# Reshaping a minibinder against an archaeal L-threonylcarbamoyladenylate synthase

A glutamate projects from a helix of the target, an L-threonylcarbamoyladenylate synthase from the Asgard group, and meets a cluster of arginines on a 93-residue minibinder. All structures and binding outcomes here come from computation, and none from measurement.

Target, possibly a single domain: MIIEIENLEPKKEIIDQVVQILKKGGLIVYPTETAYGLGCDAFNIKAIEKIYEIKSRPLDNPLPVIVDSITMIEQIAFMQDNAKILIEKYYPGPLVIALKKKDIIPDILNKDGIAFRISSNELIKNIVEKFGKPIVSTSANQTGAKPPYTITDVLETIDEKDVDIILDAGVLEQNKPSTIVDFVMPNSPQIMREGAITAKEILQTLNIEEEKWEQHLKYQKK

Starting binder: QRPLAELTPEDQRRLRRFRKRIRRALEESEVAARLRRRFSEEETERLLRYARITALTKFSRFLQENAPGVSPEQEEEEFRALLDDALAALARQ

A model of the two together, with the target as the first chain:
């Protein structure tokens, strides 16, 4: 089922419909501030397995989640002071943070940690709030494909029959991907991907000395 | 270790075809029939799904490692190898 989203403000009826699909272990395609996402209930193992199959994603490649608040983050992960500084400055927004997970997170999602963000897209933000649990958030494409910015892009690699609802917000802006900061690895923070927020901004925000910046960069420089 | 190449639209189509082929081959296999006699419908589906995910992941990596594309002979050889591996893994259940 494809539902067109014509307004910037999400309708209560659409949010309620998506929440019911999630409660039944359904799969959803939804817009974000970066690309179209593919998601499910983050605690529904069968739904998570379907996402891995649809994406042809290695089982050892963790899946991130969208959360609605610091309160929800603290239910699934062990908070750190430096992560809290980044959350308070950059959320909602295009920043993914990984923290050591609590036992509530299924190992299939992530064995050692949990990566999350608070999305600035009002539709998915309201869905997560109403659902009351984290939602899996990965690009709505097969592994190795380009990020999808239209539903046409989504349907190039994702079979419509494999998902329960598609929220069509039209053509998304091709913004830079989320920056990824890992607090689980040794020598944290580790910047795993430089995206919409530069490594310089992150390291300056955390008051990390410039002479030490190189040891915090784990992505390939261009 | 070099980054994996991005899959072309043609490789994306190969991956979708592989997904249909491997699903059909595993569902119709004698190994699957034996699993259905030993396990619940739900557990059998879970075992078959994990076999499919493993095969899909390996085939996706094969495509990325052989960019910008593979010959039909390479594709068929890899399918047979991955199917045999999946059947062997399921048979050990």
């Amino acid at each position: 089922m494809i539902i067109e989203i014509e307004n910037l403000e999400p309708k209560k009826e659409i949010i309620d419909q998506v929440v019911q699909i999630l409660k039944k272990g359904g799969l959803i395609v939804y817009p974000t501030e970066t690309a179209y996402g593919l998601g499910c209930d983050a605690f529904n193992i069968k739904a998570i397995e379907k996402i891995y199959e649809i994406k042809s994603r290695p089982l050892d490649n963790p899946l991130p989640v969208i959360v609605d608040s610091i309160t929800m983050i603290e239910q699934i992960a062990f908070m750190q002071d430096n992560a809290k500084i980044l959350i308070e400055k950059y959320y909602p927004g295009p920043l993914v943070i990984a923290l050591k997970k609590k036992d509530i997170i299924p190992d299939i999602l992530n064995k050692d940690g949990i990566a999350f963000r608070i999305s600035s897209n009002e539709l998915i933000k309201n869905i997560v709030e109403k659902f009351g649990k984290p939602i899996v958030s990965t690009s709505a494409n097969q592994t190795g494909a380009k990020p999808p910015y239209t539903i046409t892009d989504v349907l190039e690699t994702i079979d419509e029959k494999d998902v329960d609802i598609i929220l069509d917000a039209g053509v998304l802006e091709q913004n830079k991907p989320s920056t990824i900061v890992d607090f689980v690895m040794p020598n944290s923070p580790q910047i795993m991907r430089e995206g919409a927020i530069t490594a310089k901004e992150i390291l300056q925000t955390l008051n990390i000395e410039e002479e030490k910046w190189e040891q915090h960069l784990k992505y390939q420089k261009k | 270790q070099r980054p994996l190449a991005e899959l072309t639209p043609e490789d994306q189509r190969r991956l979708r075809r592989f997904r249909k082929r491997i699903r059909r081959a595993l569902e119709e296999s004698e190994v699957a029939a034996r699993l259905r006699r030993r396990f619940s419908e739900e557990e059998t589906e879970r075992l078959l799904r994990y076999a499919r995910i493993t095969a899909l992941t390996k085939f996706s990596r094969f495509l990325q490692e052989n960019a910008p594309g593979v010959s039909p002979e390479q594709e068929e050889e890899e399918f047979r190898a991955l199917l045999d591996d999946a059947l062997a893994a399921l048979a050990r259940q």

That glutamate is the target's Glu53. The binder's helix 3 lies along the helix carrying it, while helix 1 and the opening loop reach the target's Gln142 to Lys146 loop. Each mutant is made from, and compared with, the working design, meaning the best so far. Changes always refer to the binder.

## E6M, I53L and Q64R

The binder's loop residue Glu6 rests against target Lys146. On helix 3, Ile53 nestles among target Tyr52, Glu53 and Leu59, and Gln64 grazes target Gly144.

Scoring the three changes together suggests far poorer binding. The mutant has no reliable placement on the target, so no single change can be blamed.

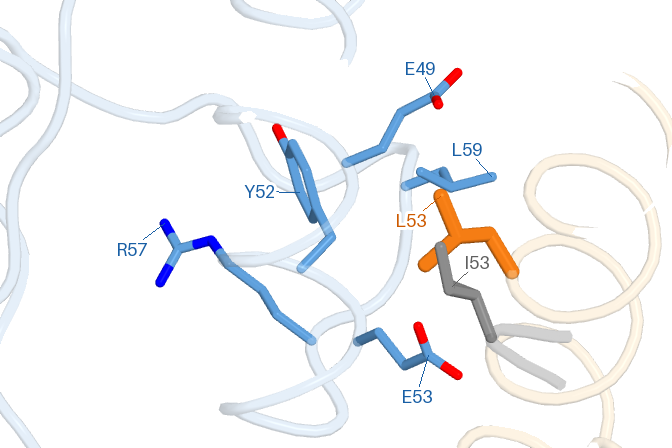
I53L beside target Glu49, Tyr52, Glu53 and Leu59, with the old side chain gray, the new one orange and target residues blue. These views use one predicted model apiece and draw its polar contacts as dashes; the text follows the consensus of the predictions, so the two can differ.

## R46S

The binder's Arg46, on helix 3, only brushes target Glu49.

The R46S mutant is predicted to be a much weaker binder. Serine also brushes Glu49, but the binder's Tyr50 loses its hydrogen bond and packing with that glutamate. Arginine may be supporting the tyrosine a helical turn away.

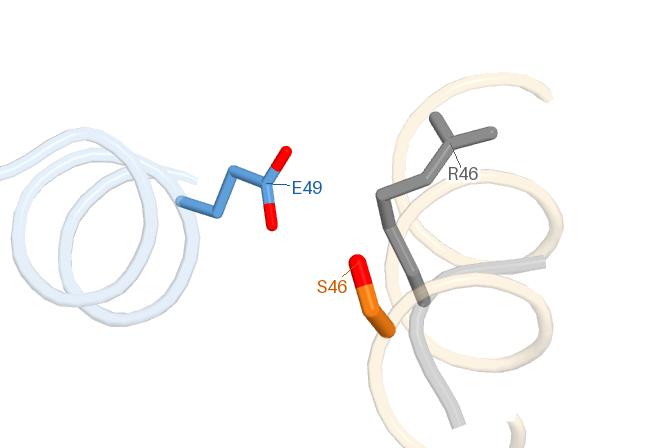
R46S beside target Glu49.

## R16Q, R23K and R46Y

On helix 1, the binder's Arg16 hydrogen-bonds to the backbone of target Glu156, and Arg23 forms a salt bridge with target Glu53. Arg46 lies at the edge of target Glu49.

Predicted binding worsens sharply, and no dependable pose emerges. Removing positive charge opposite acidic residues is a plausible cause, though the changes cannot be separated.

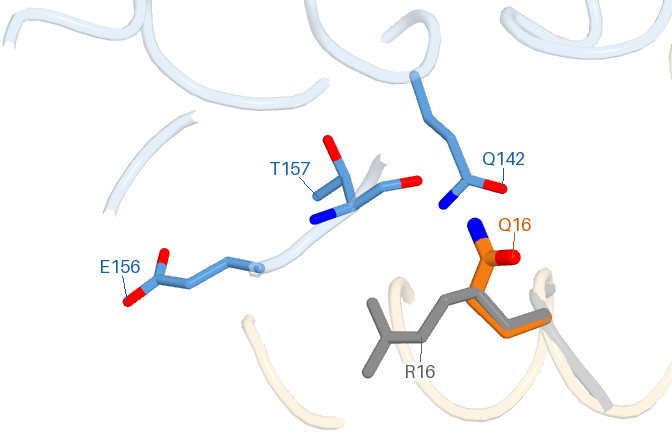
R16Q, laid onto the earlier design's pose, near target Gln142, Glu156 and Thr157.

## Q1G

The binder's Gln1 begins the opening loop and has no lasting contact with the target.

Following Q1G, the target is expected to be bound about as well as before. Glycine makes no steady contact either, although the binder's Arg19 gains a hydrogen bond to target Gln142. This side chain seems dispensable, and the starting sequence remains the working design.

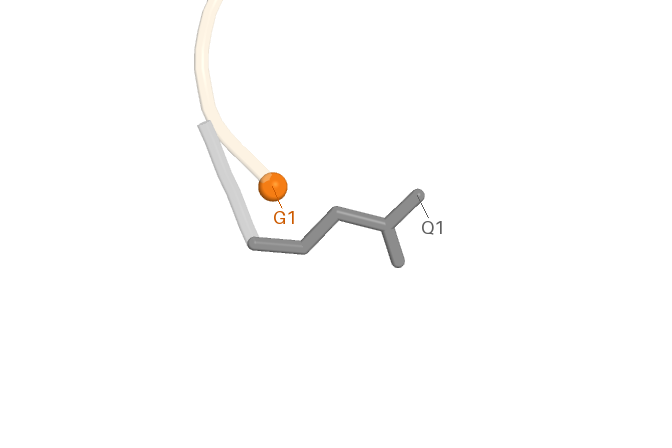
Q1G, with no target residue close enough to draw.

## L15F, R46L and R61K

The binder's Leu15, on helix 1, leans on target Gln142. On helix 3, Arg46 skims target Glu49, and Arg61 has no steady partner.

By the model's reckoning, this mutant is a far weaker binder, with no trustworthy pose. Phenylalanine might crowd Gln142, and leucine cannot pair with a carboxylate, but neither effect is isolated.

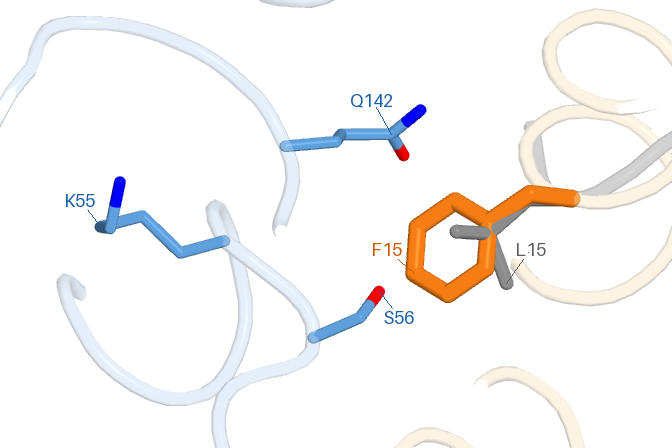
L15F, laid onto the earlier design's pose, near target Lys55, Ser56 and Gln142.

## L15E, R52Y and L56V

The binder's Leu15 touches target Gln142. On helix 3, Arg52 lies against target Glu53 in a salt bridge, and Leu56 sits on target Ser56.

The calculation suggests much poorer binding and cannot place the mutant with confidence. Together, the changes remove a charge pair, add an acid and shorten a packing side chain, and any of these could contribute.

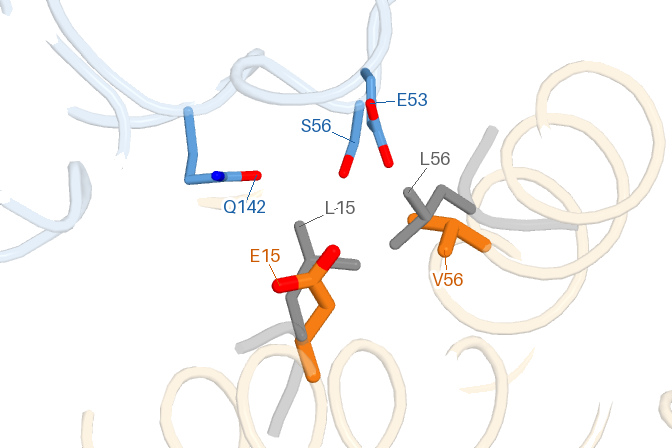
L15E and L56V near target Glu53, Ser56 and Gln142.

## E6D

The binder's Glu6 reaches from the opening loop to target Lys146.

The E6D mutant is computed to be a weaker binder. Aspartate keeps the charge but loses the contact, probably because it is one carbon shorter. The binder's Leu7 also stops packing on target Gly144, and Tyr50 loses its hydrogen bond to target Glu49. New hydrogen bonds to target Gln142 apparently do not compensate.

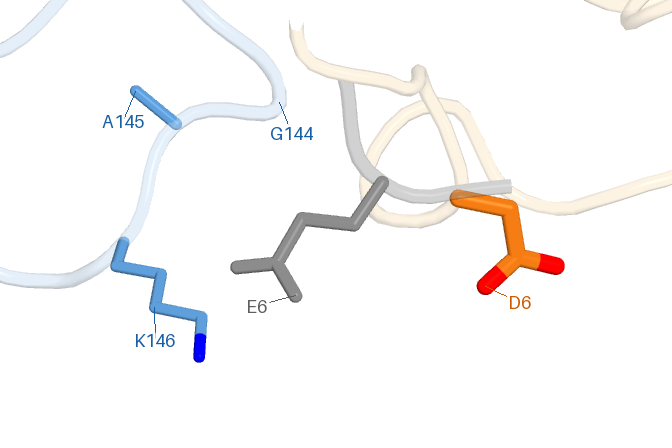
E6D near target Gly144, Ala145 and Lys146.

## R16N

The binder's Arg16 extends from helix 1 to hydrogen-bond with the backbone of target Glu156.

With this one change, predicted binding falls steeply and no reliable pose remains. Asparagine can donate hydrogen bonds, but it probably lacks the reach and charge needed here. The earlier glutamine mutant fits that reading.

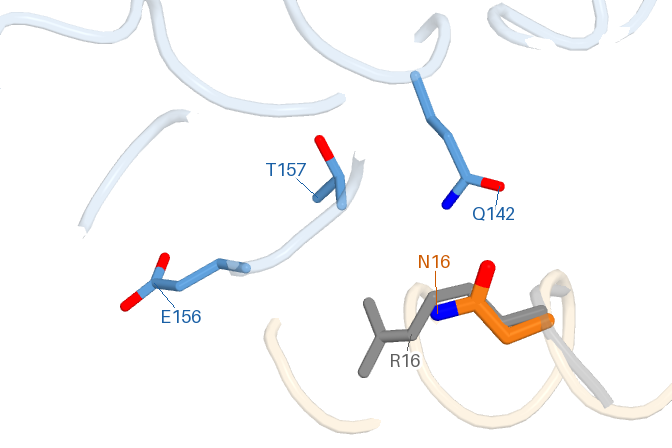
R16N, laid onto the earlier design's pose, near target Gln142, Glu156 and Thr157.

## R52E

The binder's Arg52, on helix 3, forms a salt bridge with target Glu53.

Following R52E, the target is expected to be bound far worse, and the placement becomes uncertain. Reversing the charge likely turns attraction into repulsion.

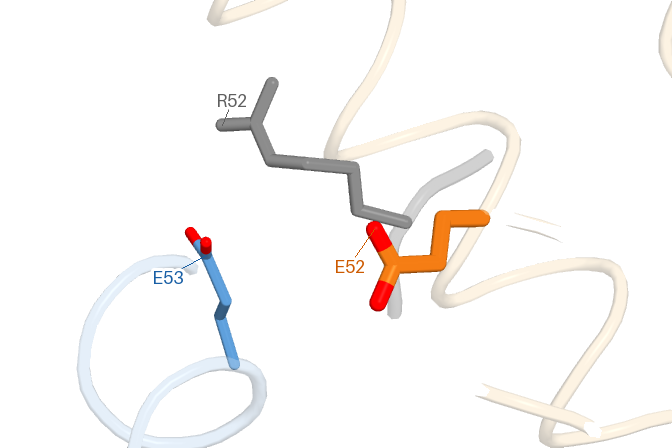
R52E beside target Glu53.

## Q64R

The binder's Gln64, late in helix 3, only just reaches target Gly144.

By the model's reckoning, Q64R makes a stronger binder, and it joins the working design. Arginine packs against Gly144, whose lack of a side chain may let a long residue lie close to the backbone. The first mutant's poor result therefore probably came from E6M, I53L or the combination.

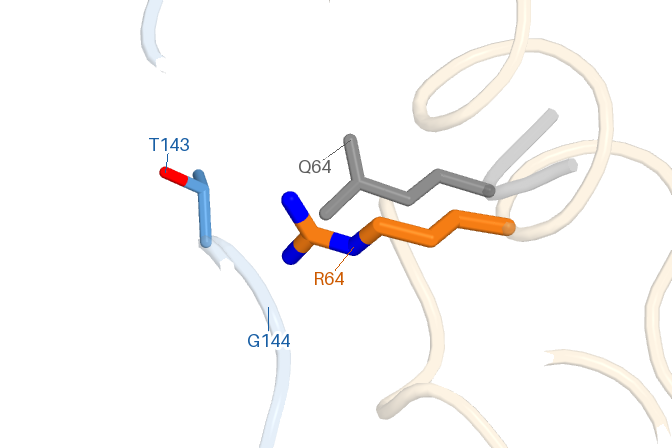
Q64R beside target Thr143 and Gly144.

## L15V

The binder's Leu15 packs from helix 1 against target Gln142.

Scoring L15V suggests better binding, and valine is carried forward. It keeps that contact, while the binder's Gln12 gains packing on target Gln142 and Ala145 and a backbone hydrogen bond with Gln142. The binder's Arg19 gives up hydrogen bonds to target Glu53, Ile54 and Ser56. A smaller nonpolar side chain may let helix 1 settle closer to the Gln142 loop.

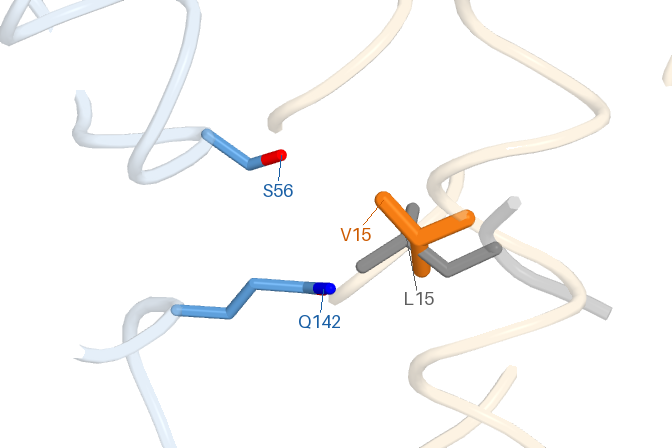
L15V between target Ser56 and Gln142.

## T57V

In the working design, Thr57 on helix 3 hydrogen-bonds to the backbone of target Ser56 and touches target Pro58.

The T57V mutant is predicted to bind more weakly. Valine packs against target Arg57 and Pro58, but the hydrogen bond is gone. Because the two side chains have nearly the same shape, the missing hydroxyl is the likely cause.

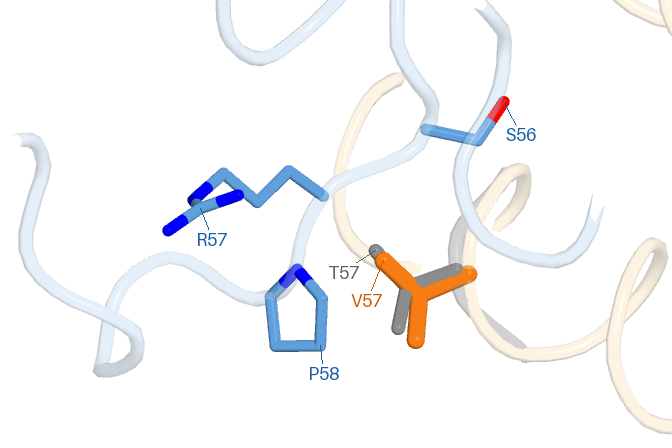
T57V beside target Ser56, Arg57 and Pro58.

## K20L

The binder's Lys20, on helix 1, makes only glancing contact with target Asp159.

Computed binding worsens greatly. Leucine finds no steady partner and the pose shifts. New salt bridges form with target Glu53 and Lys46, but the binder's Glu6 and Leu7 lose hold of target Lys146 and Gly144. Lysine may help orient the binder through longer-range attraction, though so faint a contact hardly explains the size of the loss.

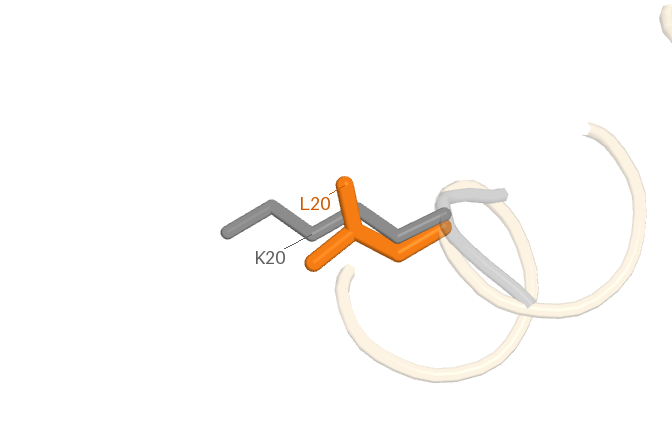
K20L, with the old binder laid onto the new pose and no target residue close enough to draw.

## R46S, Y50R and A67P

On helix 3 of the working design, Arg46 now forms a salt bridge with target Glu49. Tyr50 hydrogen-bonds to the same glutamate and packs against it and target Leu59 and Ile108. Ala67, in a binder loop, has no steady contact.

Following these changes, the target is expected to be bound better, and all three enter the working design. The binder's Arg50 takes over the salt bridge and still touches Leu59, while Ser46 hydrogen-bonds to Glu49. Pro67 stays clear of the target.

R46S alone was predicted to be very costly, so Arg50 may supply what serine removes. However, the proline and the changes adopted since could also matter.

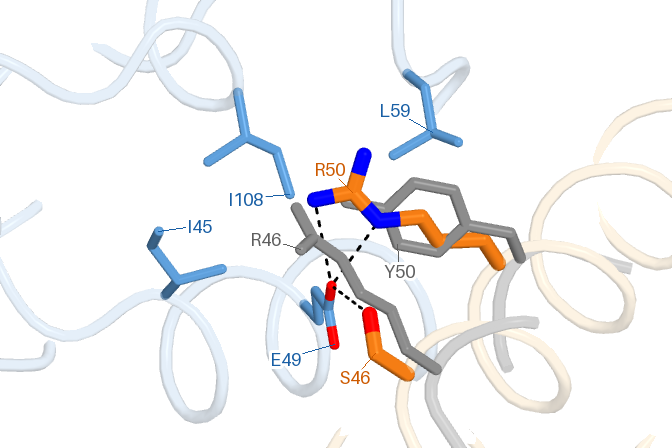
Y50R and R46S near target Ile45, Glu49, Leu59 and Ile108.

## L7N

The binder's Leu7, in the opening loop, packs against target Gln142, Gly144 and Ala145, and shares a backbone hydrogen bond with Gly144.

By the model's reckoning, L7N makes a weaker binder. The backbone bond survives but the packing disappears, and the binder's Gln12 loses contacts with target Gln142, Ala145 and Thr157. Leucine's nonpolar bulk probably seats both residues.

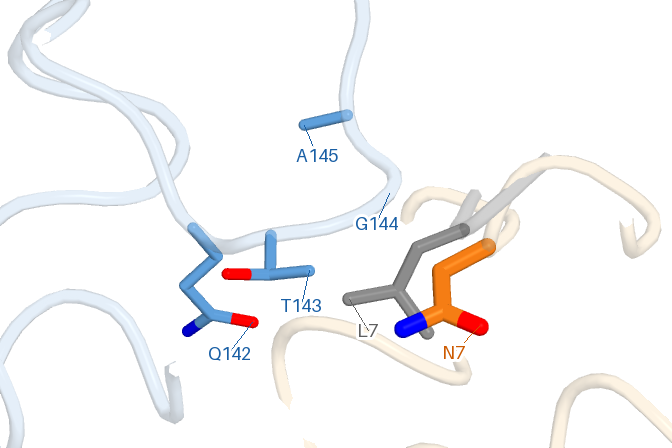
L7N beside the target loop from Gln142 to Ala145.

## R19K, R50H and L56E

The binder's Arg19, on helix 1, forms salt bridges with target Glu53 and Asp162. On helix 3, Arg50 pairs with target Glu49, and Leu56 rests on target Ser56.

Scoring this mutant suggests far poorer binding. The binder's Lys19 and His50 make hydrogen bonds in place of those salt bridges, and its Glu56 brings negative charge close to target Glu53. Lost attraction and added repulsion could both contribute.

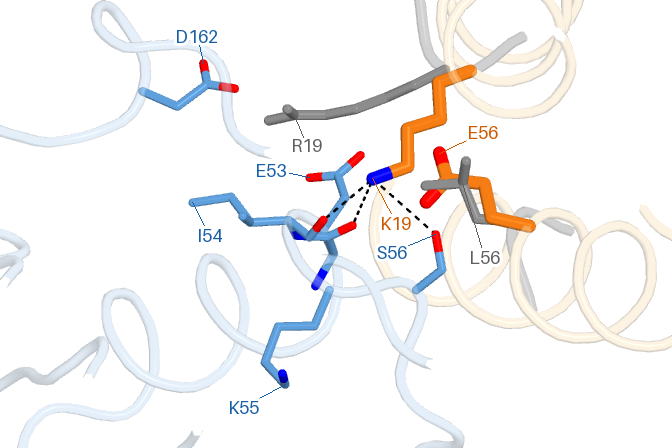
R19K and L56E near target Glu53, Ile54, Ser56 and Asp162.

## R19S, R49K and I53L

The binder's Arg19 bridges target Glu53 and Asp162. On helix 3, Arg49 forms salt bridges with target Glu49 and Glu53, and Ile53 packs among those glutamates and target Tyr52 and Leu59.

This mutant is predicted to bind much more weakly. The binder's Leu53 keeps the same partners, but Ser19 and Lys49 form no salt bridges. The pose shifts, pulling the opening loop from target Gly144 and Lys146. The missing charge pairs are a likely cause, although no change is isolated.

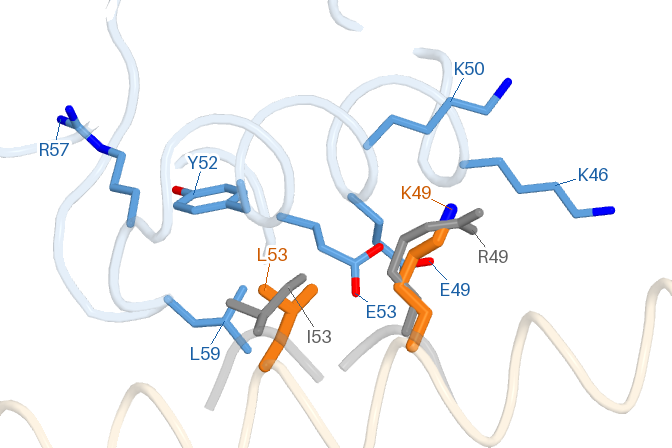
I53L and R49K near target Glu49, Tyr52, Glu53 and Leu59.

## What this target wants

The best design overall carries L15V, R46S, Y50R, Q64R and A67P. Its modelled interface is confident, and its predicted binding is far better than that of the start.

Final binder: QRPLAELTPEDQRRVRRFRKRIRRALEESEVAARLRRRFSEEETESLLRRARITALTKFSRFLRENPPGVSPEQEEEEFRALLDDALAALARQ

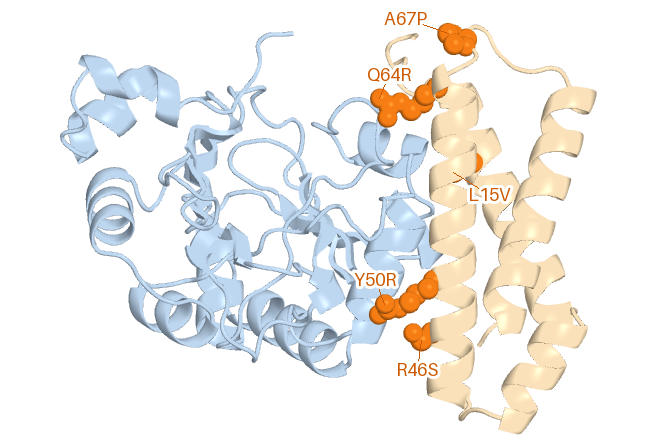
The final complex, with the target pale blue, the binder pale orange and side chains that differ from the start as orange spheres.

The predictions favor arginines facing the target's acids. Binder positions 19, 49, 50 and 52 engage target Glu49, Glu53 and Asp162, though only Arg52 was replaced on its own. The binder's Arg16 reaches the backbone of target Glu156 and Thr157, and Lys20 is worth keeping despite its faint contact. Serine at binder position 46 is favored only in the combination that includes Arg50.

Against the target's Gln142 to Lys146 loop, the predictions favor a close fit from the binder's full-length Glu6, nonpolar Leu7, compact Val15 and long Arg64, with Gln12 adding hydrogen bonds. On helix 3, Ile53 and Leu56 provide packing, and position 57 prefers threonine's hydroxyl.

The predictions argue against acids near target Glu53, shorter side chains at binder positions 6 and 16, a polar residue at 7, and nonpolar replacements at 20 and 57.